Q: The target is a YdhG-like domain-containing protein from Sphaerochaeta, possibly just one domain of it: MRDQDSRVDAYIAQFSEEQQSRMKALRSLIHETVPQVRETIKYAMPTFLYEGDLIYFAANKNHTGLYPMPSGVSHFAEELLSYHTSKGAIRFPLDRALPLDLIRRIILFRVEENERKQEEKKHKNKK

The starting binder is a nanobody: EVQLVESGGGLVQPGGSLRLSCTASGMTFRIYRMGWYRQAPGNQRELAATILGRRGEYYADSVKGRFTISRDKNTVYLQMNSLKPEDTAVYYCHLLIIDPRYRASDYWGQGTQVTVSS

The two are predicted to dock like this:
């Protein structure tokens, strides 16, 4: 695992064994999918950076939260119908396994979106 | 049916250079990621370099500054400079292909031997 932040280690360690296992799975999936990713803490949550903010996750009382930006929720809306969602958040209840294949696809979408936005930013700044 | 054609391996002296290439064909969906993994005898396969998405280059620390990955459509290249005996391994081309729903499939080349004589 490259470029891990000890503050993310500390965040994960404060929760139940069940949440730790789920968050470690998410962390591993993110690094496997995006080897370039860097870690930080924003909004008191583990934060993953690739050409900007990519994705966040957090432990909550009865679920694991994933925060792939509003576009990450809306793009996959049909596949997220069985989960509670809000504008920029997805709740993965503890009594169901994390859908790691779907989450990987969300990450891949967010990578391309960040690259596109960064390219548009460079184009605009050169005017 | 995806087909990968690898080339460019061989035997070089320490400090030498090699250029690997890998061309993909037979795809109906787009290539999302291309890269190179390597496996030395007795070791696990490890990522050496990859291009993710449109522009995301990544290099393992052990090759950073010496290797350069590049992509031209369906062909990925690995320019390997300042080669060391520790770089001796079988190098495998890797493809990640995605469909419109971002479902991904991994494809691997047969591997090409790189030997850096001490």
């Amino acid at each position: 695992m490259r470029d891990q932040d000890s503050r993310v280690d500390a965040y994960i360690a404060q929760f139940s064994e069940e949440q730790q296992s789920r968050m470690k799975a998410l962390r591993s999936l993110i690094h496997e999918t995006v080897p370039q990713v860097r870690e930080t803490i924003k909004y008191a949550m583990p934060t993953f950076l690739y050409e900007g903010d990519l994705i966040y996750f957090a432990a909550n009382k009865n679920h694991t939260g994933l925060y792939p930006m509003p576009s990450g929720v809306s793009h996959f809306a049909e596949e997220l119908l069985s989960y509670h969602t809000s504008k920029g958040a997805i709740r993965f209840p503890l009594d169901r396994a994390l859908p790691l294949d779907l989450i990987r696809r969300i990450i891949l979408f967010r990578v391309e979106e960040n690259e596109r936005k960064q390219e548009e930013k460079k184009h605009k700044n050169k005017k | 049916e995806v087909q990968l054609v690898e080339s460019g391996g061989g035997l070089v002296q320490p400090g030498g250079s090699l250029r690997l290439s890998c061309t993909a064909s037979g795809m109906t969906f787009r290539i999302y990621r291309m890269g190179w993994y390597r496996q030395a005898p007795g070791n696990q396969r490890e990522l050496a370099a990859t291009i993710l998405g449109r522009r995301g280059e990544y290099y393992a620390d052990s090759v950073k500054g010496r290797f350069t990955i590049s992509r031209d459509k369906n062909t990925v290249y690995l320019q390997m400079n300042s080669l060391k005996p520790e770089d001796t391994a079988v190098y495998y081309c890797h493809l990640l292909i995605i469909d419109p729903r971002y479902r991904a499939s991994d494809y691997w080349g047969q591997g090409t031997q790189v030997t850096v004589s001490s």

Where does it sit?

A: On a mostly helical surface. With each chain numbered sequentially, not by an antibody scheme, the binder's CDR1 and CDR3 meet the target helix bearing R105, L108, V111 and E112, while CDR2 also reaches the target loop at P35 and Q36. All structures and outcomes here come from comparing computed predictions, and none is measured.

Q: What does L52->I in CDR2 do to the parent, meaning the best design so far?

A: Predicted affinity decreases sharply. The leucine rests against target V111, whereas the variant has no reliable placement. Isoleucine branches closer to the backbone, a shape this parent may accommodate poorly.

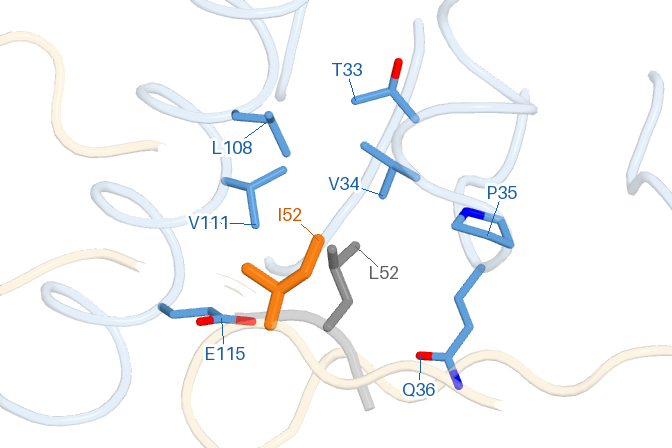
L52->I, with the old side chain gray, the new one orange and target residues, including Q36, L108 and V111, blue. Here and below, any dashes link polar atoms that lie close in one sampled model; only those that persist from model to model count as bonds in the text.

Q: And E57->I, also in CDR2?

A: It is predicted to be very damaging. The glutamate only grazes target Q36, yet replacing its charge with a hydrophobic side chain leaves the complex uncertain. So slight a contact does not explain the loss.

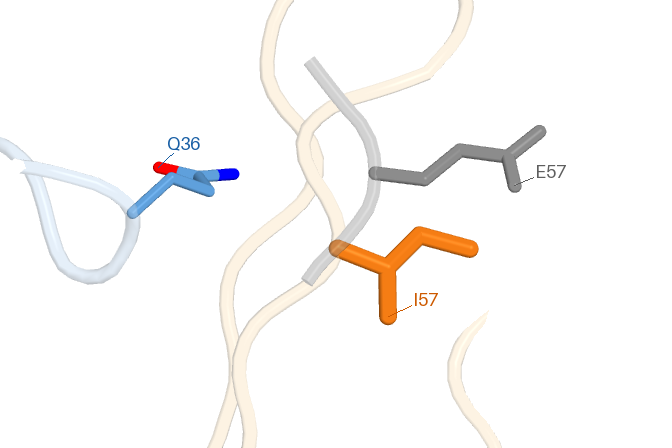
E57->I beside target Q36.

Q: What happens with Y102->H in CDR3?

A: Predicted affinity decreases steeply. The tyrosine lies against target R105, L108, F109 and E112, and hydrogen bonds to E112. The variant cannot be placed with confidence, but a smaller, more polar ring probably covers that patch less well.

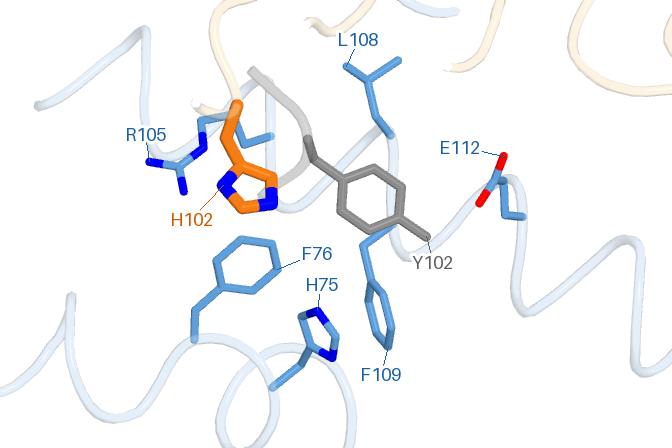
Y102->H laid onto the parent's pose, near target R105, L108, F109 and E112.

Q: How about Y102->R?

A: This is predicted to be severely damaging too, with no dependable binding mode. Arginine could in principle pair with target E112, but it lacks the aromatic ring and would bring positive charge near target R105.

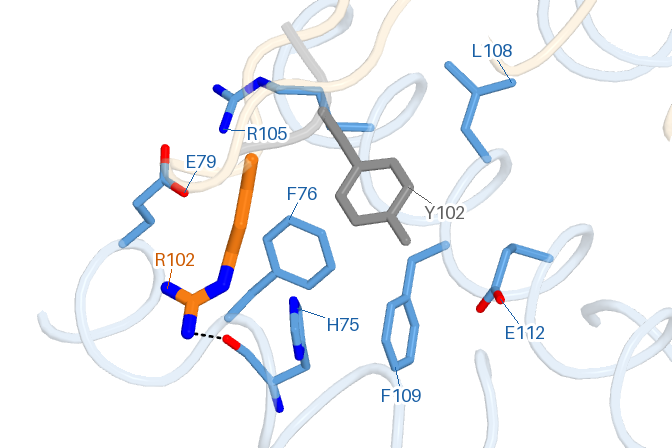
Y102->R among target residues including E79, R105, F109 and E112.

Q: What about G56->D in CDR2?

A: Predicted affinity decreases greatly. The glycine's backbone hydrogen bonds to target Q36, while the variant has no trustworthy pose. Adding a side chain may crowd this spot or restrict the backbone shape that the bond needs.

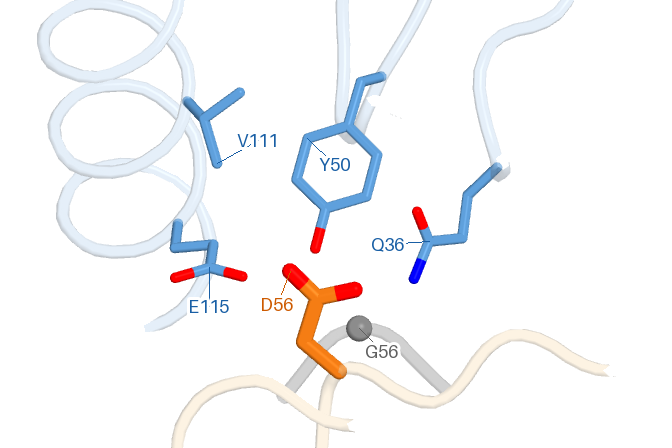
G56->D laid onto the parent's pose, with target Q36, Y50, V111 and E115.

Q: How does R103->E in CDR3 fare?

A: It is predicted to be highly damaging. The arginine leans on target R105, so reversing its charge looks attractive, yet the variant finds no convincing position. Charge pairing alone does not account for this.

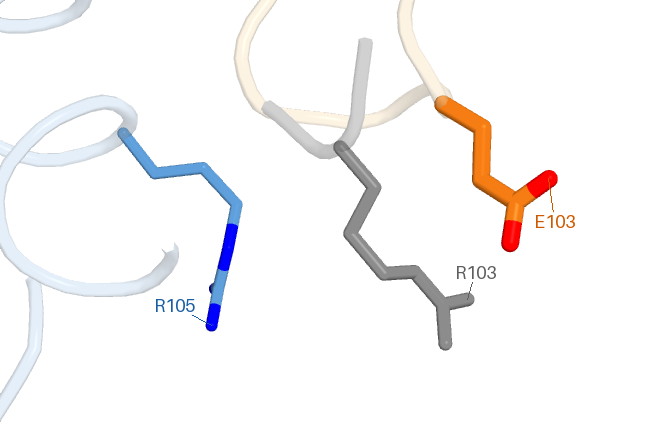
R103->E next to target R105.

Q: And G56->S?

A: Again predicted affinity decreases by a wide margin, and no reliable pose retains the backbone bond to target Q36. Since small, neutral serine fares like aspartate, the likely problem is losing glycine's compactness or flexibility. The starting design remains the parent.

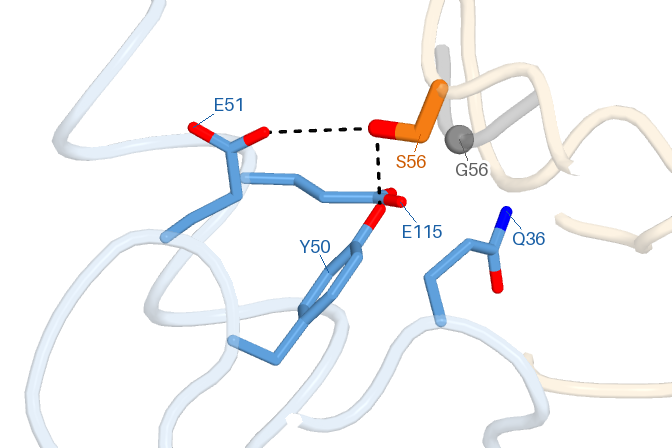
G56->S with target Q36, Y50, E51 and E115.

Q: What does Y32->L in CDR1 do?

A: It is predicted to be advantageous, and this variant becomes the parent. Tyrosine contacts target L108, V111 and E112 and hydrogen bonds to the L108 backbone. Leucine keeps only the packing against L108 and E112. Lost contacts do not explain a gain, though a smaller hydrophobic side chain may let neighboring loops settle better.

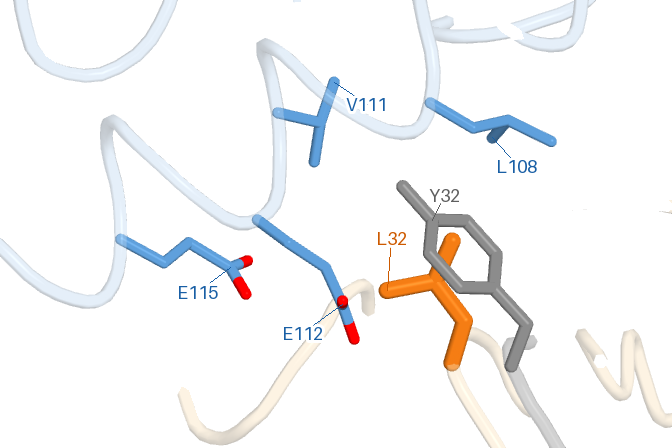
Y32->L facing target L108, V111, E112 and E115.

Q: What comes of L52->Y/I98->H, in CDR2 and CDR3?

A: The pair is predicted to be very damaging. In this parent, binder L52 nestles among target V34, Q36, Y50 and V111, while binder I98 brushes target L108 and E112. The variant's placement is unresolved. Tyrosine may be too bulky, but this variant cannot separate the two edits.

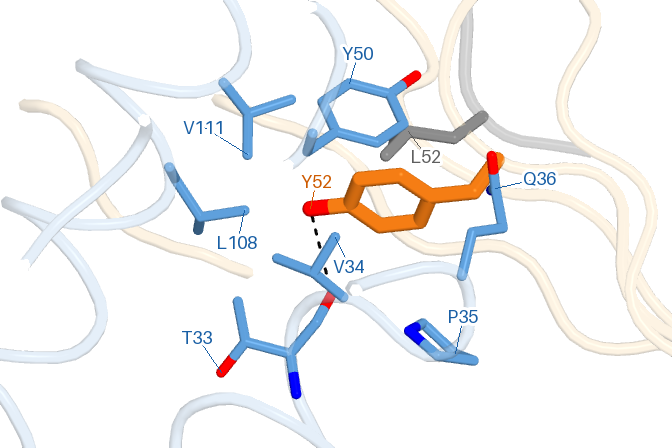
L52->Y amid target residues including V34, Q36, Y50 and V111.

Q: And I98->H by itself?

A: Predicted affinity decreases sharply, again without a credible pose. The isoleucine's marginal contacts with target L108 and E112 offer little explanation, though it might support the shape of CDR3. This edit could account for the pair's loss, so the effect of tyrosine at binder position 52 stays unknown.

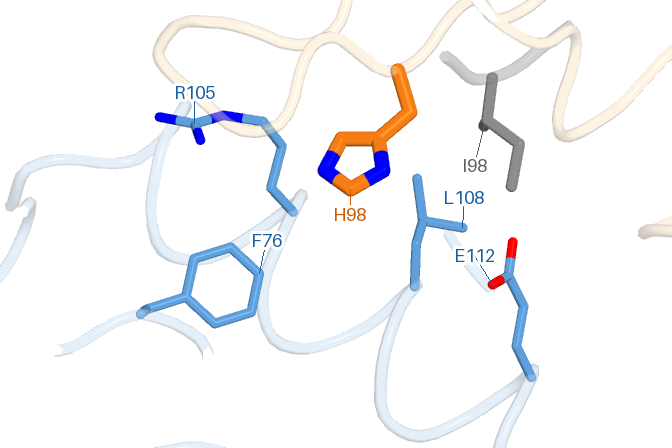
I98->H near target F76, R105, L108 and E112.

Q: How about Y58->W/R103->Y, in CDR2 and CDR3?

A: Predicted affinity increases, and both edits join Y32->L in the parent. Binder W58 keeps the tyrosine's packing against target P35 and Q36, but hydrogen bonds to the backbone of P35 instead of M1. Binder D61 also loses touch with target M1. Binder Y103 still lies along target R105, replacing a like-charge encounter with a hydrogen bond. A broader ring on the loop and less repulsion at the helix could both help, but neither edit can be credited alone.

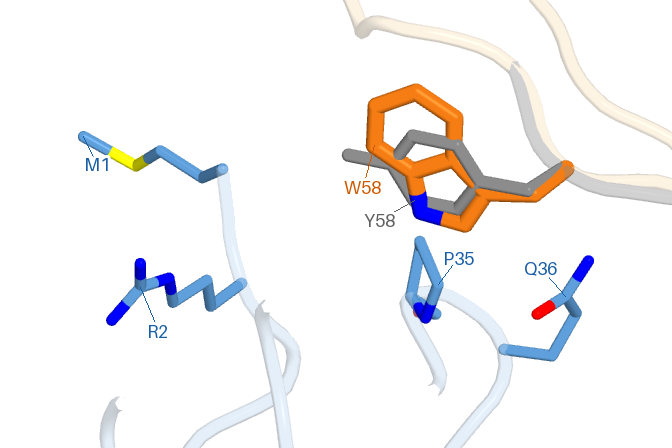
Y58->W with target M1, R2, P35 and Q36.

Q: What does Y102->H do on this parent?

A: It is predicted to be damaging, though less severely than before. Histidine keeps the hydrogen bond to target E112 and the contacts with R105, L108 and F109, but loses the tyrosine's packing against target H75 and E112. That suggests the ring's coverage matters beyond the hydrogen bond, and tyrosine stays.

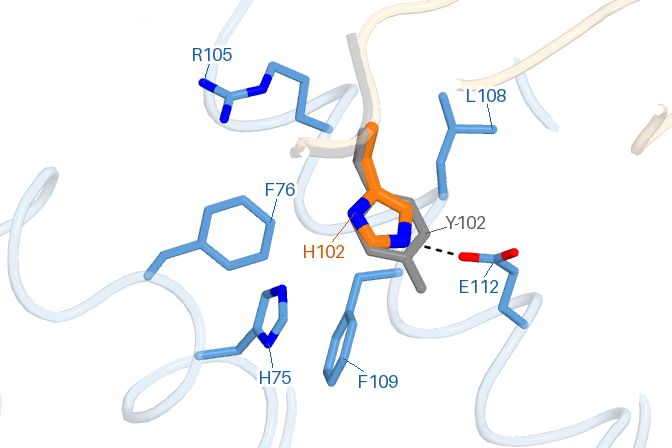
Y102->H surrounded by target H75, F76, R105, L108, F109 and E112.

Q: And R54->I in CDR2?

A: Predicted affinity is essentially unchanged. Arginine and isoleucine both merely skim target E119, as fits a position at the rim. The edit is not carried forward.

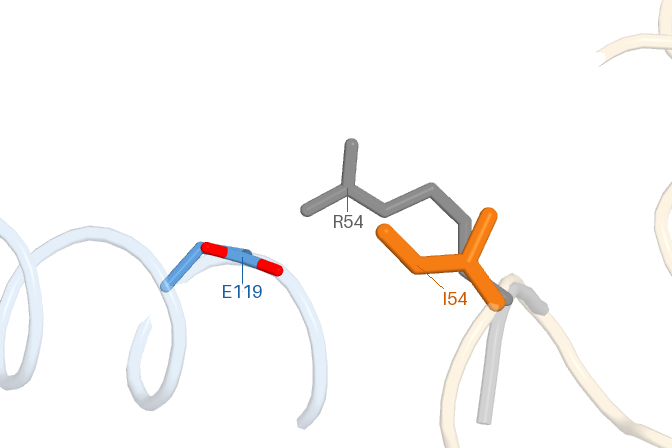
R54->I beside target E119.

Q: What about its neighbor, R55->S?

A: That is predicted to be tolerated, with no clear gain, so the parent stands. The arginine forms a salt bridge with target E119 but also sits near the positive target K122. Serine loses both and only grazes target E51. The attraction and repulsion may roughly cancel.

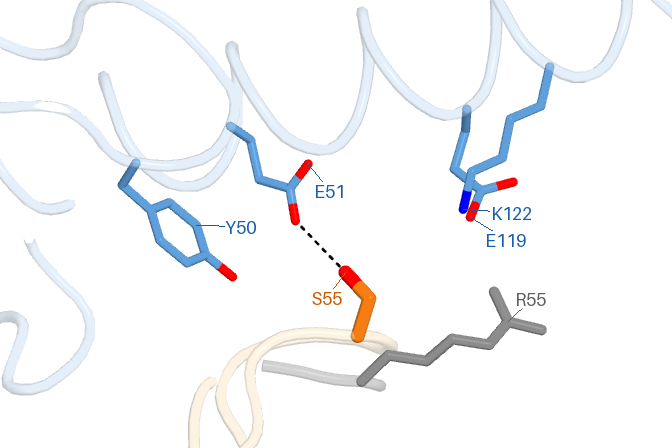
R55->S with target Y50, E51, E119 and K122.

Q: How does P100->T/A104->D in CDR3 turn out?

A: Predicted affinity decreases greatly. Binder P100 and A104 lightly touch target H75 and L108 respectively, and the variant cannot be docked with confidence. Losing proline may loosen the loop, or aspartate may sit badly beside a hydrophobic leucine; either or both could be responsible.

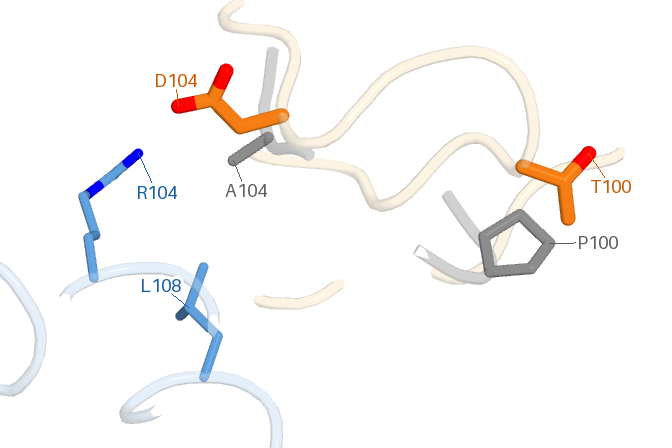
P100->T/A104->D laid onto the parent's pose, with target R104 and L108.

Q: What does L52->I do on the current parent?

A: It is predicted to be strongly advantageous, and it is kept. Isoleucine retains the leucine's contacts with target Q36, Y50 and V111 and adds E115. The same edit is very damaging in the starting design's prediction, so the changes at binder positions 32, 58 and 103 presumably alter how this side chain meets the helix. Which of them matters is unclear.

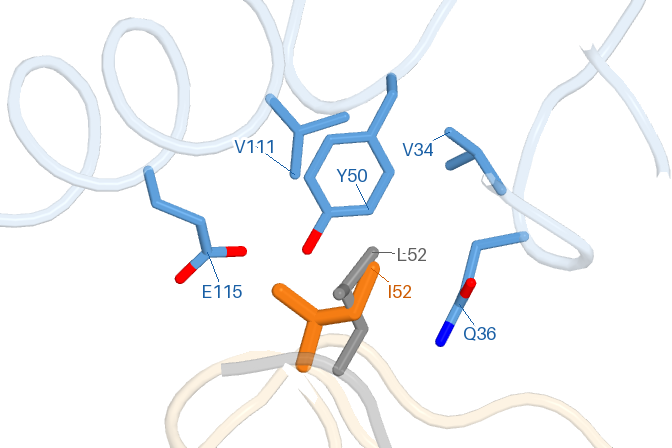
L52->I among target V34, Q36, Y50, V111 and E115.

Q: Which design is best overall?

A: The one carrying Y32->L/L52->I/Y58->W/R103->Y, with a confidently modelled interface and predicted affinity far above the start: EVQLVESGGGLVQPGGSLRLSCTASGMTFRILRMGWYRQAPGNQRELAATIIGRRGEWYADSVKGRFTISRDKNTVYLQMNSLKPEDTAVYYCHLLIIDPRYYASDYWGQGTQVTVSS

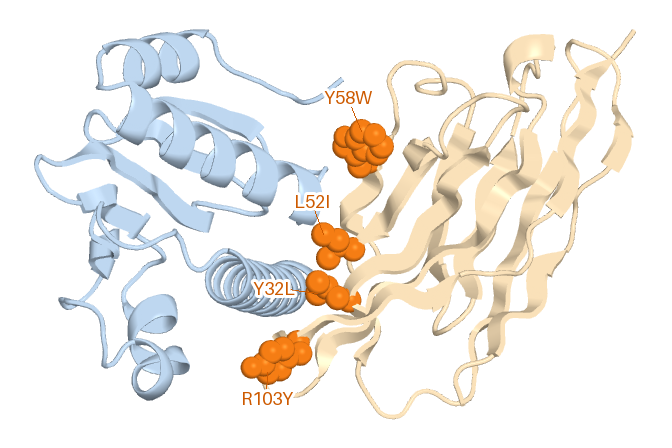
The whole final complex, with the target pale blue, the binder pale orange and side chains that differ from the start as orange spheres.

Q: What does this target want from a binder?

A: The predictions favor aromatic and aliphatic packing across both helix and loop. At the helix, they favor tyrosine at binder position 102, spanning target R105, L108 and F109 and bonding to E112, and leucine at binder 32 against target L108. Binder R30 adds a salt bridge to target E112, though no edit tests it.

At the loop, they favor glycine at binder 56 beside target Q36. Tryptophan at binder 58, over target P35, is favored jointly with tyrosine at binder 103, along target R105. Between loop and helix, binder 52 suits an aliphatic side chain, with isoleucine preferred only once the other edits are present. Binder 54 and 55 appear more permissive.

The predictions argue against histidine or arginine at binder 102, a side chain at 56, glutamate at 103, and assuming that lightly contacting residues such as binder E57 and I98 are free to change.